# Side-chain swaps in a minibinder against a YhcH/YjgK/YiaL family protein

The target, a YhcH/YjgK/YiaL family protein from Erysipelotrichaceae: MITGKLKDLNRYIGINKNLDIAIAYIQKEEWRNAPMGETPVAGQHVLLRRFDCKTVSSEEKPFEGHQVYGDIQLLVKGNEIVEYTDLLHTKALNEYQKEDDFQEYQGTALGSFLLEEDSFAICFPEDLHKPDITHVSTKVEKAVIKFMIEEGETYGLSGN

The starting binder, 64 residues long: MTREEIREALENARSVEEMAEFVKKLAKELGSLEEAFELAEELVEFGSAVLLERARRQIQRELQ

Co-folded model of the target and the binder:
């Protein structure tokens, strides 16, 4: 789990090839005005999802996790609390849903942070997270960038 | 879309997947997923309300 200010996002280049593509895309600011729904940034390797939602209290929703994609959580409008945890402090509530790359977990938060319009949160598959938390329910406008964890093969042929 | 067209589409949806696709279409026209749900919940008849709630949960899984 990595969180910080958008101005410092370039510090995290070099961790994952698809994350690098996502970071470069975020720096162009096009995500702020992108249409609702899913926009391919780089085929199926990097996707932008734009949507709005109502925030809830922490006890109203479980943690979530993914296996194929990591997330970059961004806010176009509003602020929210994101809680995070791990597999050691949780139990799965259901089986992994391959079609949605999605699983829910019940357990104890290890920490939380404020996500604002000038900040980001990068969630890898091991980072179980609970976004969209506020004390008093409000509407937020979100951008979630999915980056595929598997980078694919090195494009050099062995022995040539 | 008109309110009458929206009522008809909500009544005609036969699966969670059809309902979710309709709500996503409505959300694109309105520019808001929450406004689409508010309008659909206002216009949905009793026989389709459960399907609409299941569609909400499916859309939430797909977006997160």
């Amino acid at each position: 789990m990595i969180t910080g200010k958008l101005k410092d996002l370039n510090r995290y280049i070099g961790i994952n090839k698809n994350l690098d593509i996502a970071i470069a895309y975020i720096q162009k600011e096009e995500w702020r005005n992108a249409p609702m729904g899913e926009t391919p940034v780089a085929g199926q390797h990097v996707l932008l999802r734009r949507f709005d939602c109502k925030t809830v209290s922490s006890e109203e929703k479980p943690f979530e996790g993914h296996q194929v994609y990591g997330d970059i959580q961004l806010l176009v409008k509003g602020n929210e609390i994101v809680e995070y945890t791990d597999l050691l402090h949780t139990k799965a509530l259901n089986e992994y849903q391959k079609e949605d790359d999605f699983q829910e977990y019940q357990g104890t938060a290890l920490g939380s942070f404020l996500l604002e319009e000038d900040s980001f949160a990068i969630c890898f598959p091991e980072d179980l997270h609970k976004p969209d938390i506020t004390h008093v329910s409000t509407k937020v406008e979100k951008a979630v960038i999915k980056f595929m964890i598997e980078e694919g093969e090195t494009y050099g042929l062995s022995g040539n | 879309m008109t309110r009458e067209e929206i009522r008809e589409a909500l009544e005609n949806a036969r699966s969670v997947e059809e309902m979710a696709e309709f709500v996503k279409k409505l959300a694109k026209e309105l520019g808001s997923l929450e406004e689409a749900f508010e309008l659909a919940e206002e216009l949905v008849e009793f026989g389709s309300a459960v399907l609409l709630e299941r569609a909400r949960r499916q859309i939430q899984r797909e977006l997160q």

Binder residues S32, L33 and E34, where a loop enters helix 3, meet the target strand carrying D52, C53 and K54, with target K139 nearby. The binder's last four residues, at the end of helix 4 and just beyond, reach target R49, F51, H66, D100, F102, D132 and K146.

All structures and binding outcomes here come from computation, and none has been measured. Each design is made from the running best and compared with it.

## 1. E34M

With E34M, predicted affinity is higher than for the starting binder. Like the glutamate, this helix 3 methionine makes a backbone hydrogen bond to target D52 and lies against D52, C53 and K54. It also reaches target K139, which loses its hydrogen bond to binder S32. A flexible, uncharged side chain may suit a spot beside an aspartate better than another acid does. This design becomes the running best.

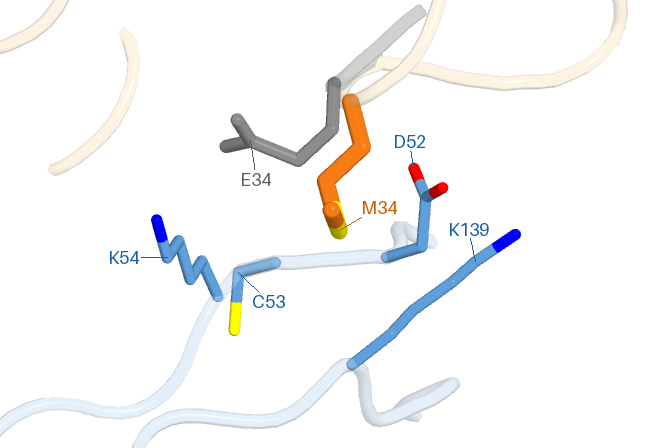
E34M, with the old side chain in gray, the new one in orange, and target D52, C53, K54 and K139 in blue. Here and below, any dashes link polar atoms that lie close in one sampled model; the text goes by what most predictions agree on, which may be fewer bonds.

## 2. Q64R

Q64R, at the binder's C-terminus, is computed to be favorable. The backbone hydrogen bonds to target H66 and K146 persist, while glutamine's hydrogen bond to target D132 becomes a salt bridge. The arginine also rests against target F51 and E64. These gains seem to outweigh the nearby positive charge of target K61, and the swap is carried forward.

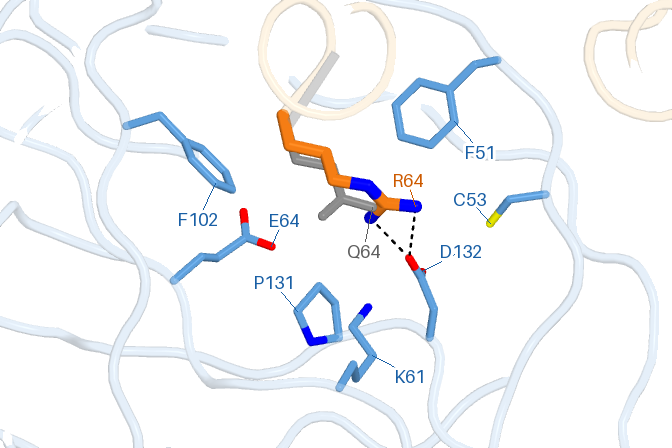
Q64R among target F51, K61, E64, F102 and D132.

## 3. E62D, L63A and R64I

The design with E62D, L63A and R64I scores far below the running best. It has no reliable placement on the target, so its contacts cannot be read. The swaps shorten the acid near target D100, trim the leucine that touches target F51 and remove the charge paired with target D132. Any of these could contribute, and none is kept.

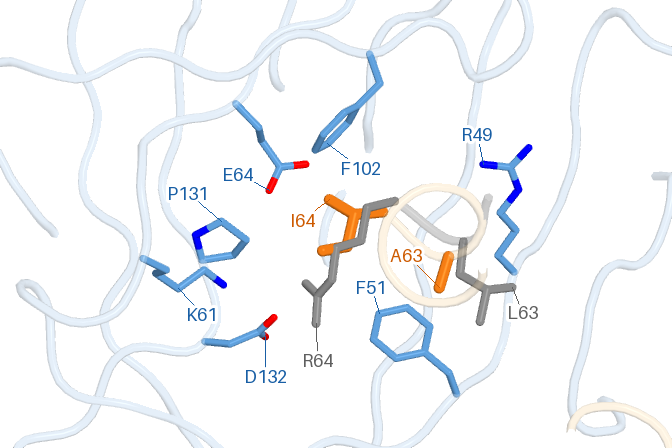
R64I and L63A, with target R49, F51, E64 and D132.

## 4. L33P

L33P underperforms in silico by a wide margin. Binder L33, at the start of helix 3, forms a backbone hydrogen bond with target D52, whereas the proline design finds no well-defined binding position. Proline lacks an amide hydrogen and restricts the backbone, so it plausibly disrupts that bond. Leucine stays.

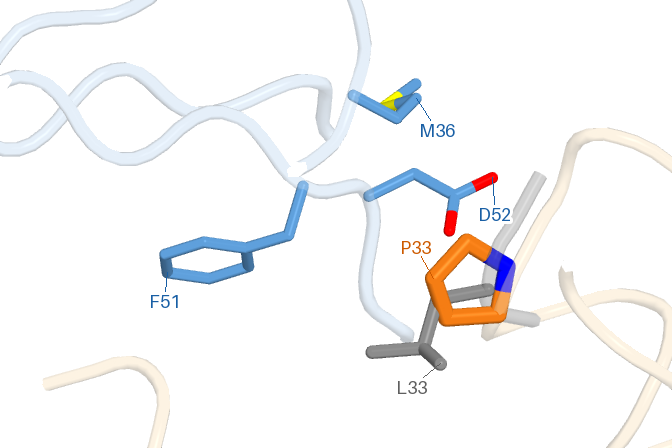
L33P beside target M36, F51 and D52.

## 5. Q58K

Q58K leaves predicted affinity essentially unchanged. The helix 4 glutamine hydrogen-bonds to target D100, while the lysine finds no lasting partner despite its complementary charge. That hydrogen bond appears to contribute little. The running best keeps Q58.

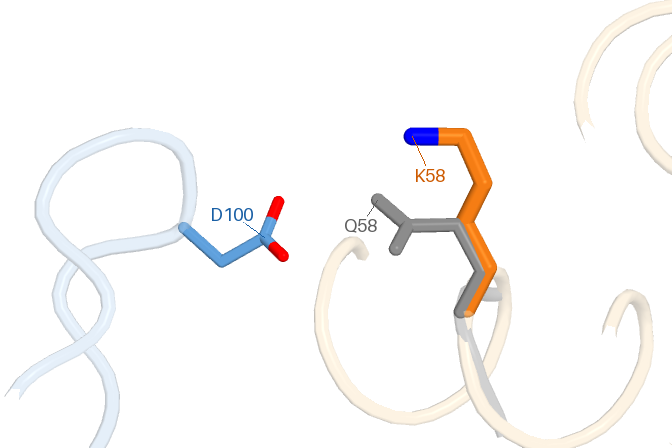
Q58K and target D100.

## 6. S32V

S32V is computed to be strongly unfavorable. The loop serine hydrogen-bonds to target D52, and with valine the binder's placement becomes uncertain. Valine has no hydroxyl for such a bond. A serine just ahead of a helix can also cap it, so the swap may disturb the local shape too. It is dropped.

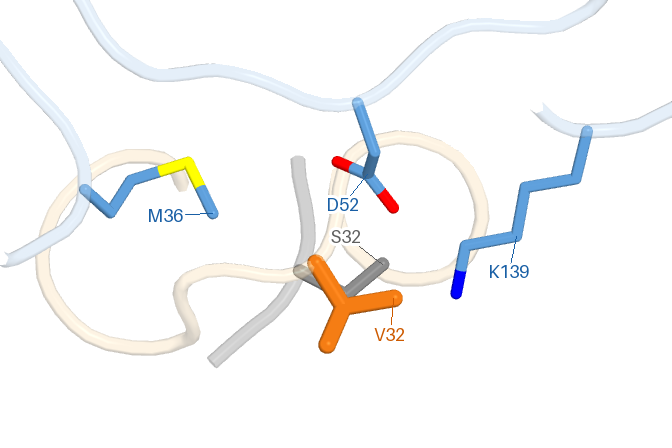
S32V laid onto the earlier design's pose, near target M36, D52 and K139.

## 7. E62R

The E62R design scores about level with the running best. In helix 4, the glutamate sits close to the like-charged target D100. Arginine instead lies against D100 and forms salt bridges with it and target E99, retaining the backbone hydrogen bond to target R49. The contacts do not explain why better charge matching brings no gain. E62 remains in the running best.

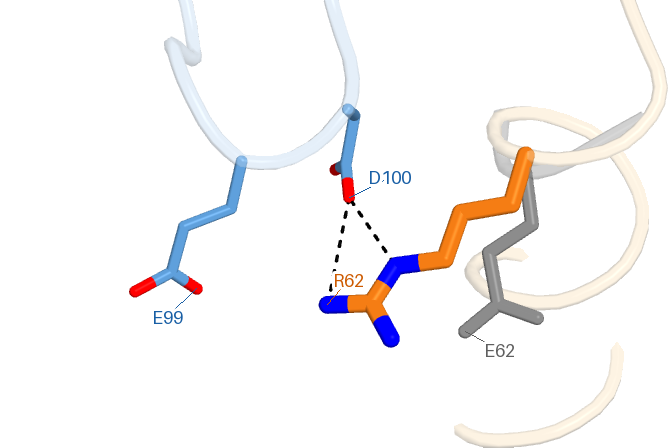
E62R with target E99 and D100.

## 8. E17A

E17A is computed to be neutral. Neither glutamate nor alanine at this helix 2 position makes sustained contact with the target, which fits the lack of effect. The swap is not retained.

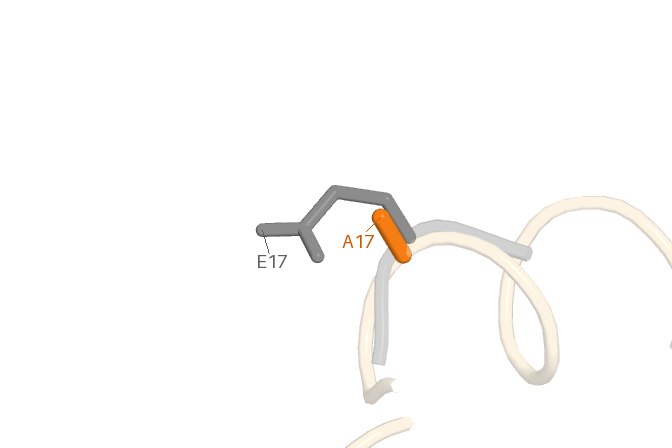
E17A, with no target residue close enough to be drawn.

## 9. L33R, M34Y and L63F

Predicted affinity is much lower with L33R, M34Y and L63F together, and no dependable model of the complex emerges. In the running best, binder L33 and M34 bond to target D52 through their backbones, M34 touches target K54 and K139, and binder L63 meets target F51. Larger side chains might crowd either patch, but their effects cannot be separated. All three swaps are discarded.

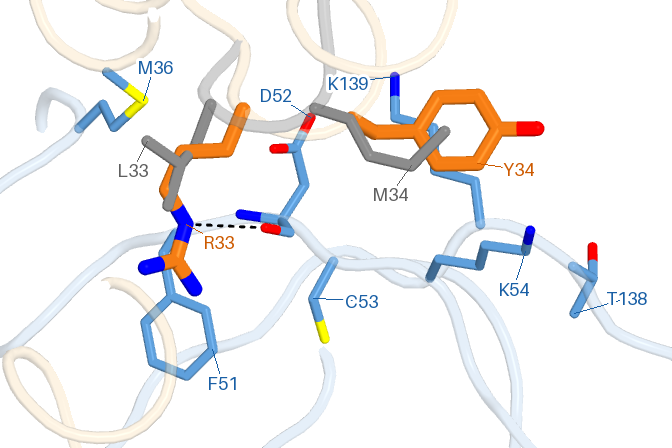
M34Y and L33R near target M36, F51, D52, K54 and K139.

## 10. S32L, M34V and R61K

Combining S32L, M34V and R61K gives a design that greatly underperforms in silico. Its position on the target is unresolved. It gives up the serine that bonds to target D52, the methionine that reaches target K54 and K139, and the arginine that lies against target F102 and pairs with D100. Given design 6, losing the serine might suffice, though the other swaps may add to the cost. None is carried forward.

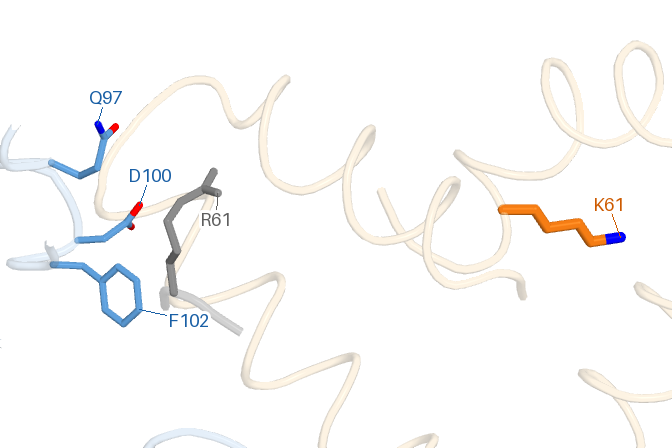
R61K laid onto the earlier design's pose, with target Q97, D100 and F102.

## 11. E62Y

E62Y scores below the running best. Tyrosine removes the negative charge near target D100, keeps the backbone hydrogen bond to target R49, leans against R49 and adds a hydrogen bond to target E38. These contacts offer no clear reason for the decline, a reminder that added interactions need not improve a design. The swap is left behind.

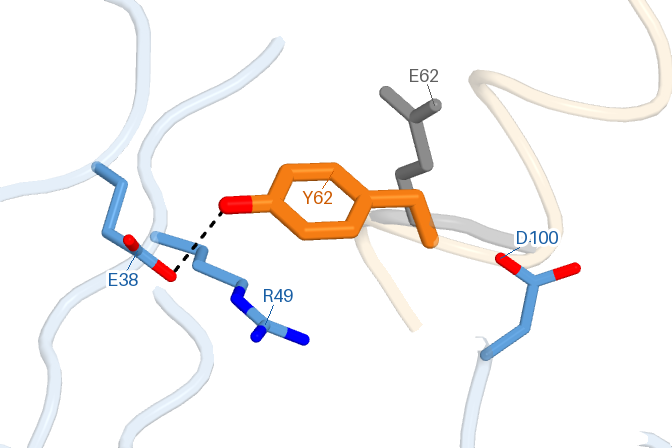
E62Y among target E38, R49 and D100.

## 12. K24M, E45D and E62R

With K24M, E45D and E62R, the design outperforms the running best in silico. In helix 2, binder K24 has no stable partner, but M24 settles against target M36, a natural nonpolar pairing. Binder R62 replaces the like-charge approach to target D100 with a salt bridge, while loop position 45 makes no lasting contact in either form. Elsewhere, binder K28 gains contact with target M36, binder M34 with target D52, and binder L63 with target G37.

Since E62R alone is neutral, the packing around target M36 is a plausible contributor, but neither K24M nor E45D is tested alone. All three swaps enter the running best.

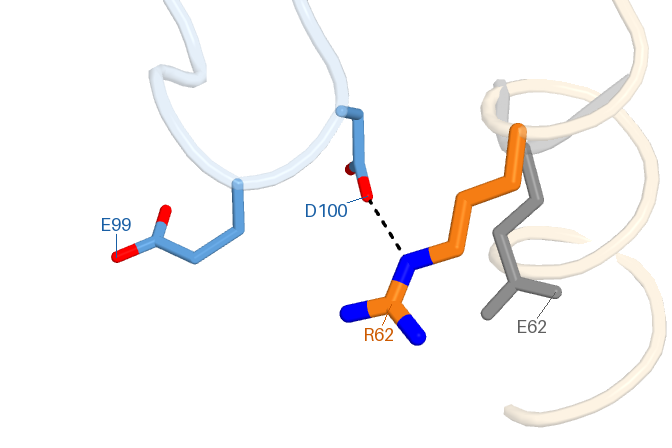
E62R beside target E99 and D100.

## 13. M24I, S32R and L63F

Together, M24I, S32R and L63F are computed to be highly unfavorable. Binder positions 24 and 28 both lose contact with target M36. Binder R32 touches target D52 and forms a salt bridge with target E141, but lacks serine's hydrogen bond to D52. Binder F63 keeps leucine's contacts with target G37, R49 and F51 and adds M36. The losses may outweigh the additions, though no single swap can be blamed. The running best is unchanged.

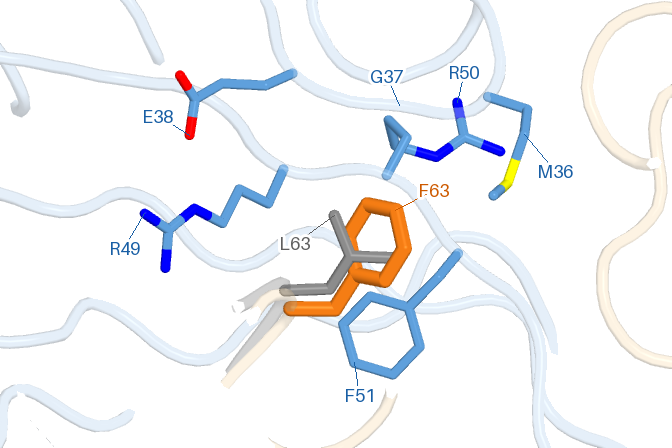
L63F with target M36, G37, R49 and F51.

## 14. M24K, R62E and R64Q

M24K, R62E and R64Q restore three starting residues, and predicted affinity is far lower. Binder positions 24, 27 and 28 no longer touch target M36, although binder L33 now does, and binder L63 loses target G37. Binder E62 again puts an acid near target D100, and binder Q64 offers target D132 a hydrogen bond in place of a salt bridge. The result agrees with designs 2 and 12, and the reversions are not kept.

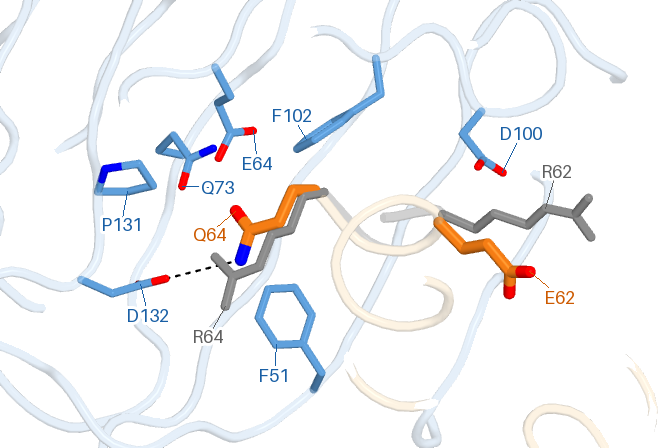
R64Q and R62E, with target F51, E64, D100, F102 and D132.

## 15. L63E

L63E scores far below the running best. The helix 4 leucine nestles against target G37, R49 and F51, whereas glutamate only grazes these residues and target E38. Binder A27 also loses contact with target M36. The site appears to reward nonpolar packing, which a carboxylate cannot replace even with target R49 nearby. Leucine is retained.

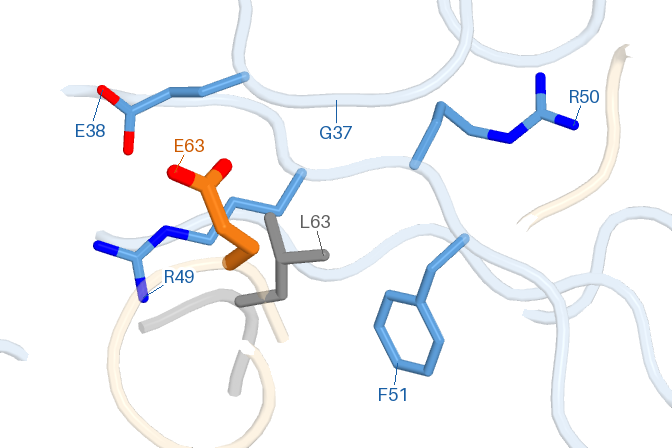
L63E near target G37, E38, R49 and F51.

## 16. L30V

With L30V, predicted affinity stays about the same. This helix 2 position has no persistent target contact before or after the swap, and it seems to tolerate the smaller side chain. The running best keeps L30.

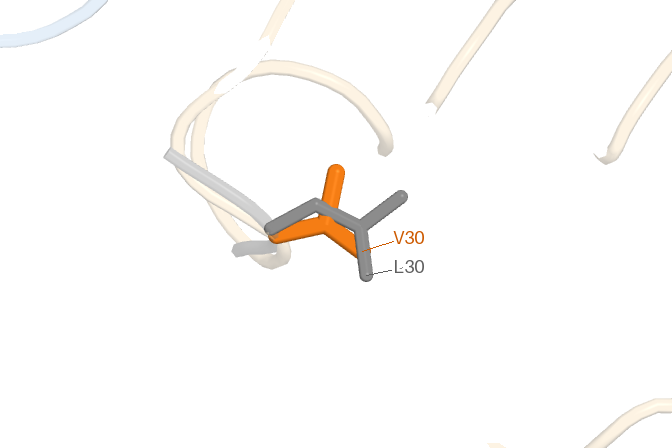
L30V, with no target residue near enough to show.

## 17. L63N

L63N underperforms in silico. Asparagine still touches target F51 but loses leucine's contacts with target G37 and R49. Binder A27 parts from target M36, while binder R64 gains contact with target E64. The decline is milder than with glutamate, suggesting that polarity is costly here and negative charge more so. The swap is not adopted.

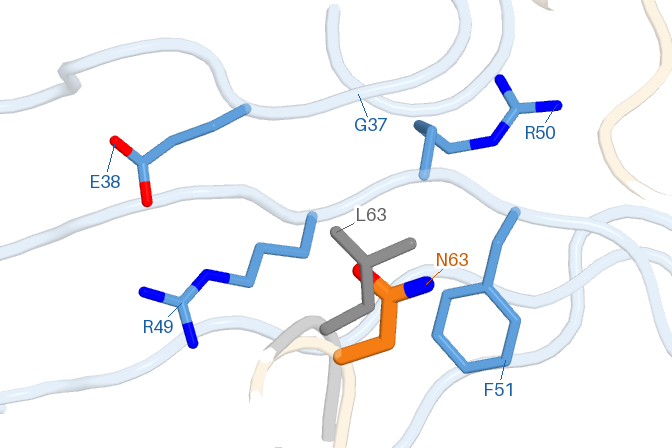
L63N near target G37, E38, R49 and F51.

## The final design

The overall best is design 12, which carries K24M, E34M, E45D, E62R and Q64R. Its predicted affinity is far higher than that of the starting binder, and its interface is modelled with confidence.

Its sequence: MTREEIREALENARSVEEMAEFVMKLAKELGSLMEAFELAEELVDFGSAVLLERARRQIQRRLR

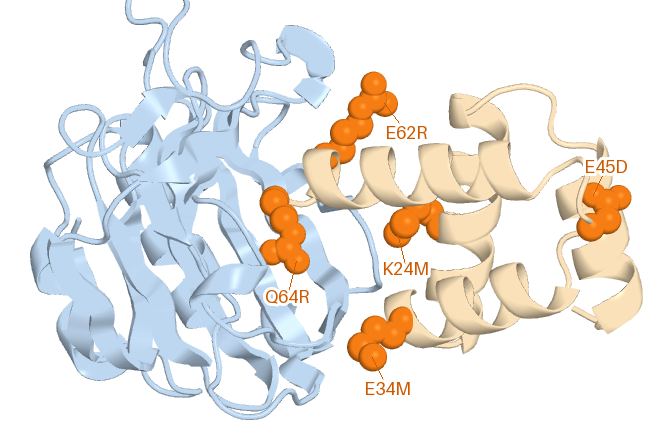
The whole final complex, with the target in pale blue, the binder in pale orange and the side chains that differ from the start as orange spheres.

## What this target wants from a binder

Around target D52, the predictions favor serine at binder position 32, a backbone able to hydrogen-bond at 33 and 34, and methionine at 34 to lie along target C53, K54 and K139.

At the binder's C-terminus, they favor leucine at 63 against target G37, R49 and F51, and arginine at 64 to pair with target D132 while its backbone bonds to target H66 and K146. Binder R61 and R62 both pair with target D100, although R61 is never varied alone and R62 is neutral by itself. Methionine at binder position 24 joins A27 and K28 against target M36, with support that comes only from combined swaps.

The predictions argue against proline at binder position 33, tyrosine at 62, and polar or acidic side chains at 63. Replacing binder S32 also looks risky: valine alone, and leucine or arginine alongside other swaps, all give much lower predicted affinity. The swaps tried at binder positions 17, 30 and 58 make little computed difference.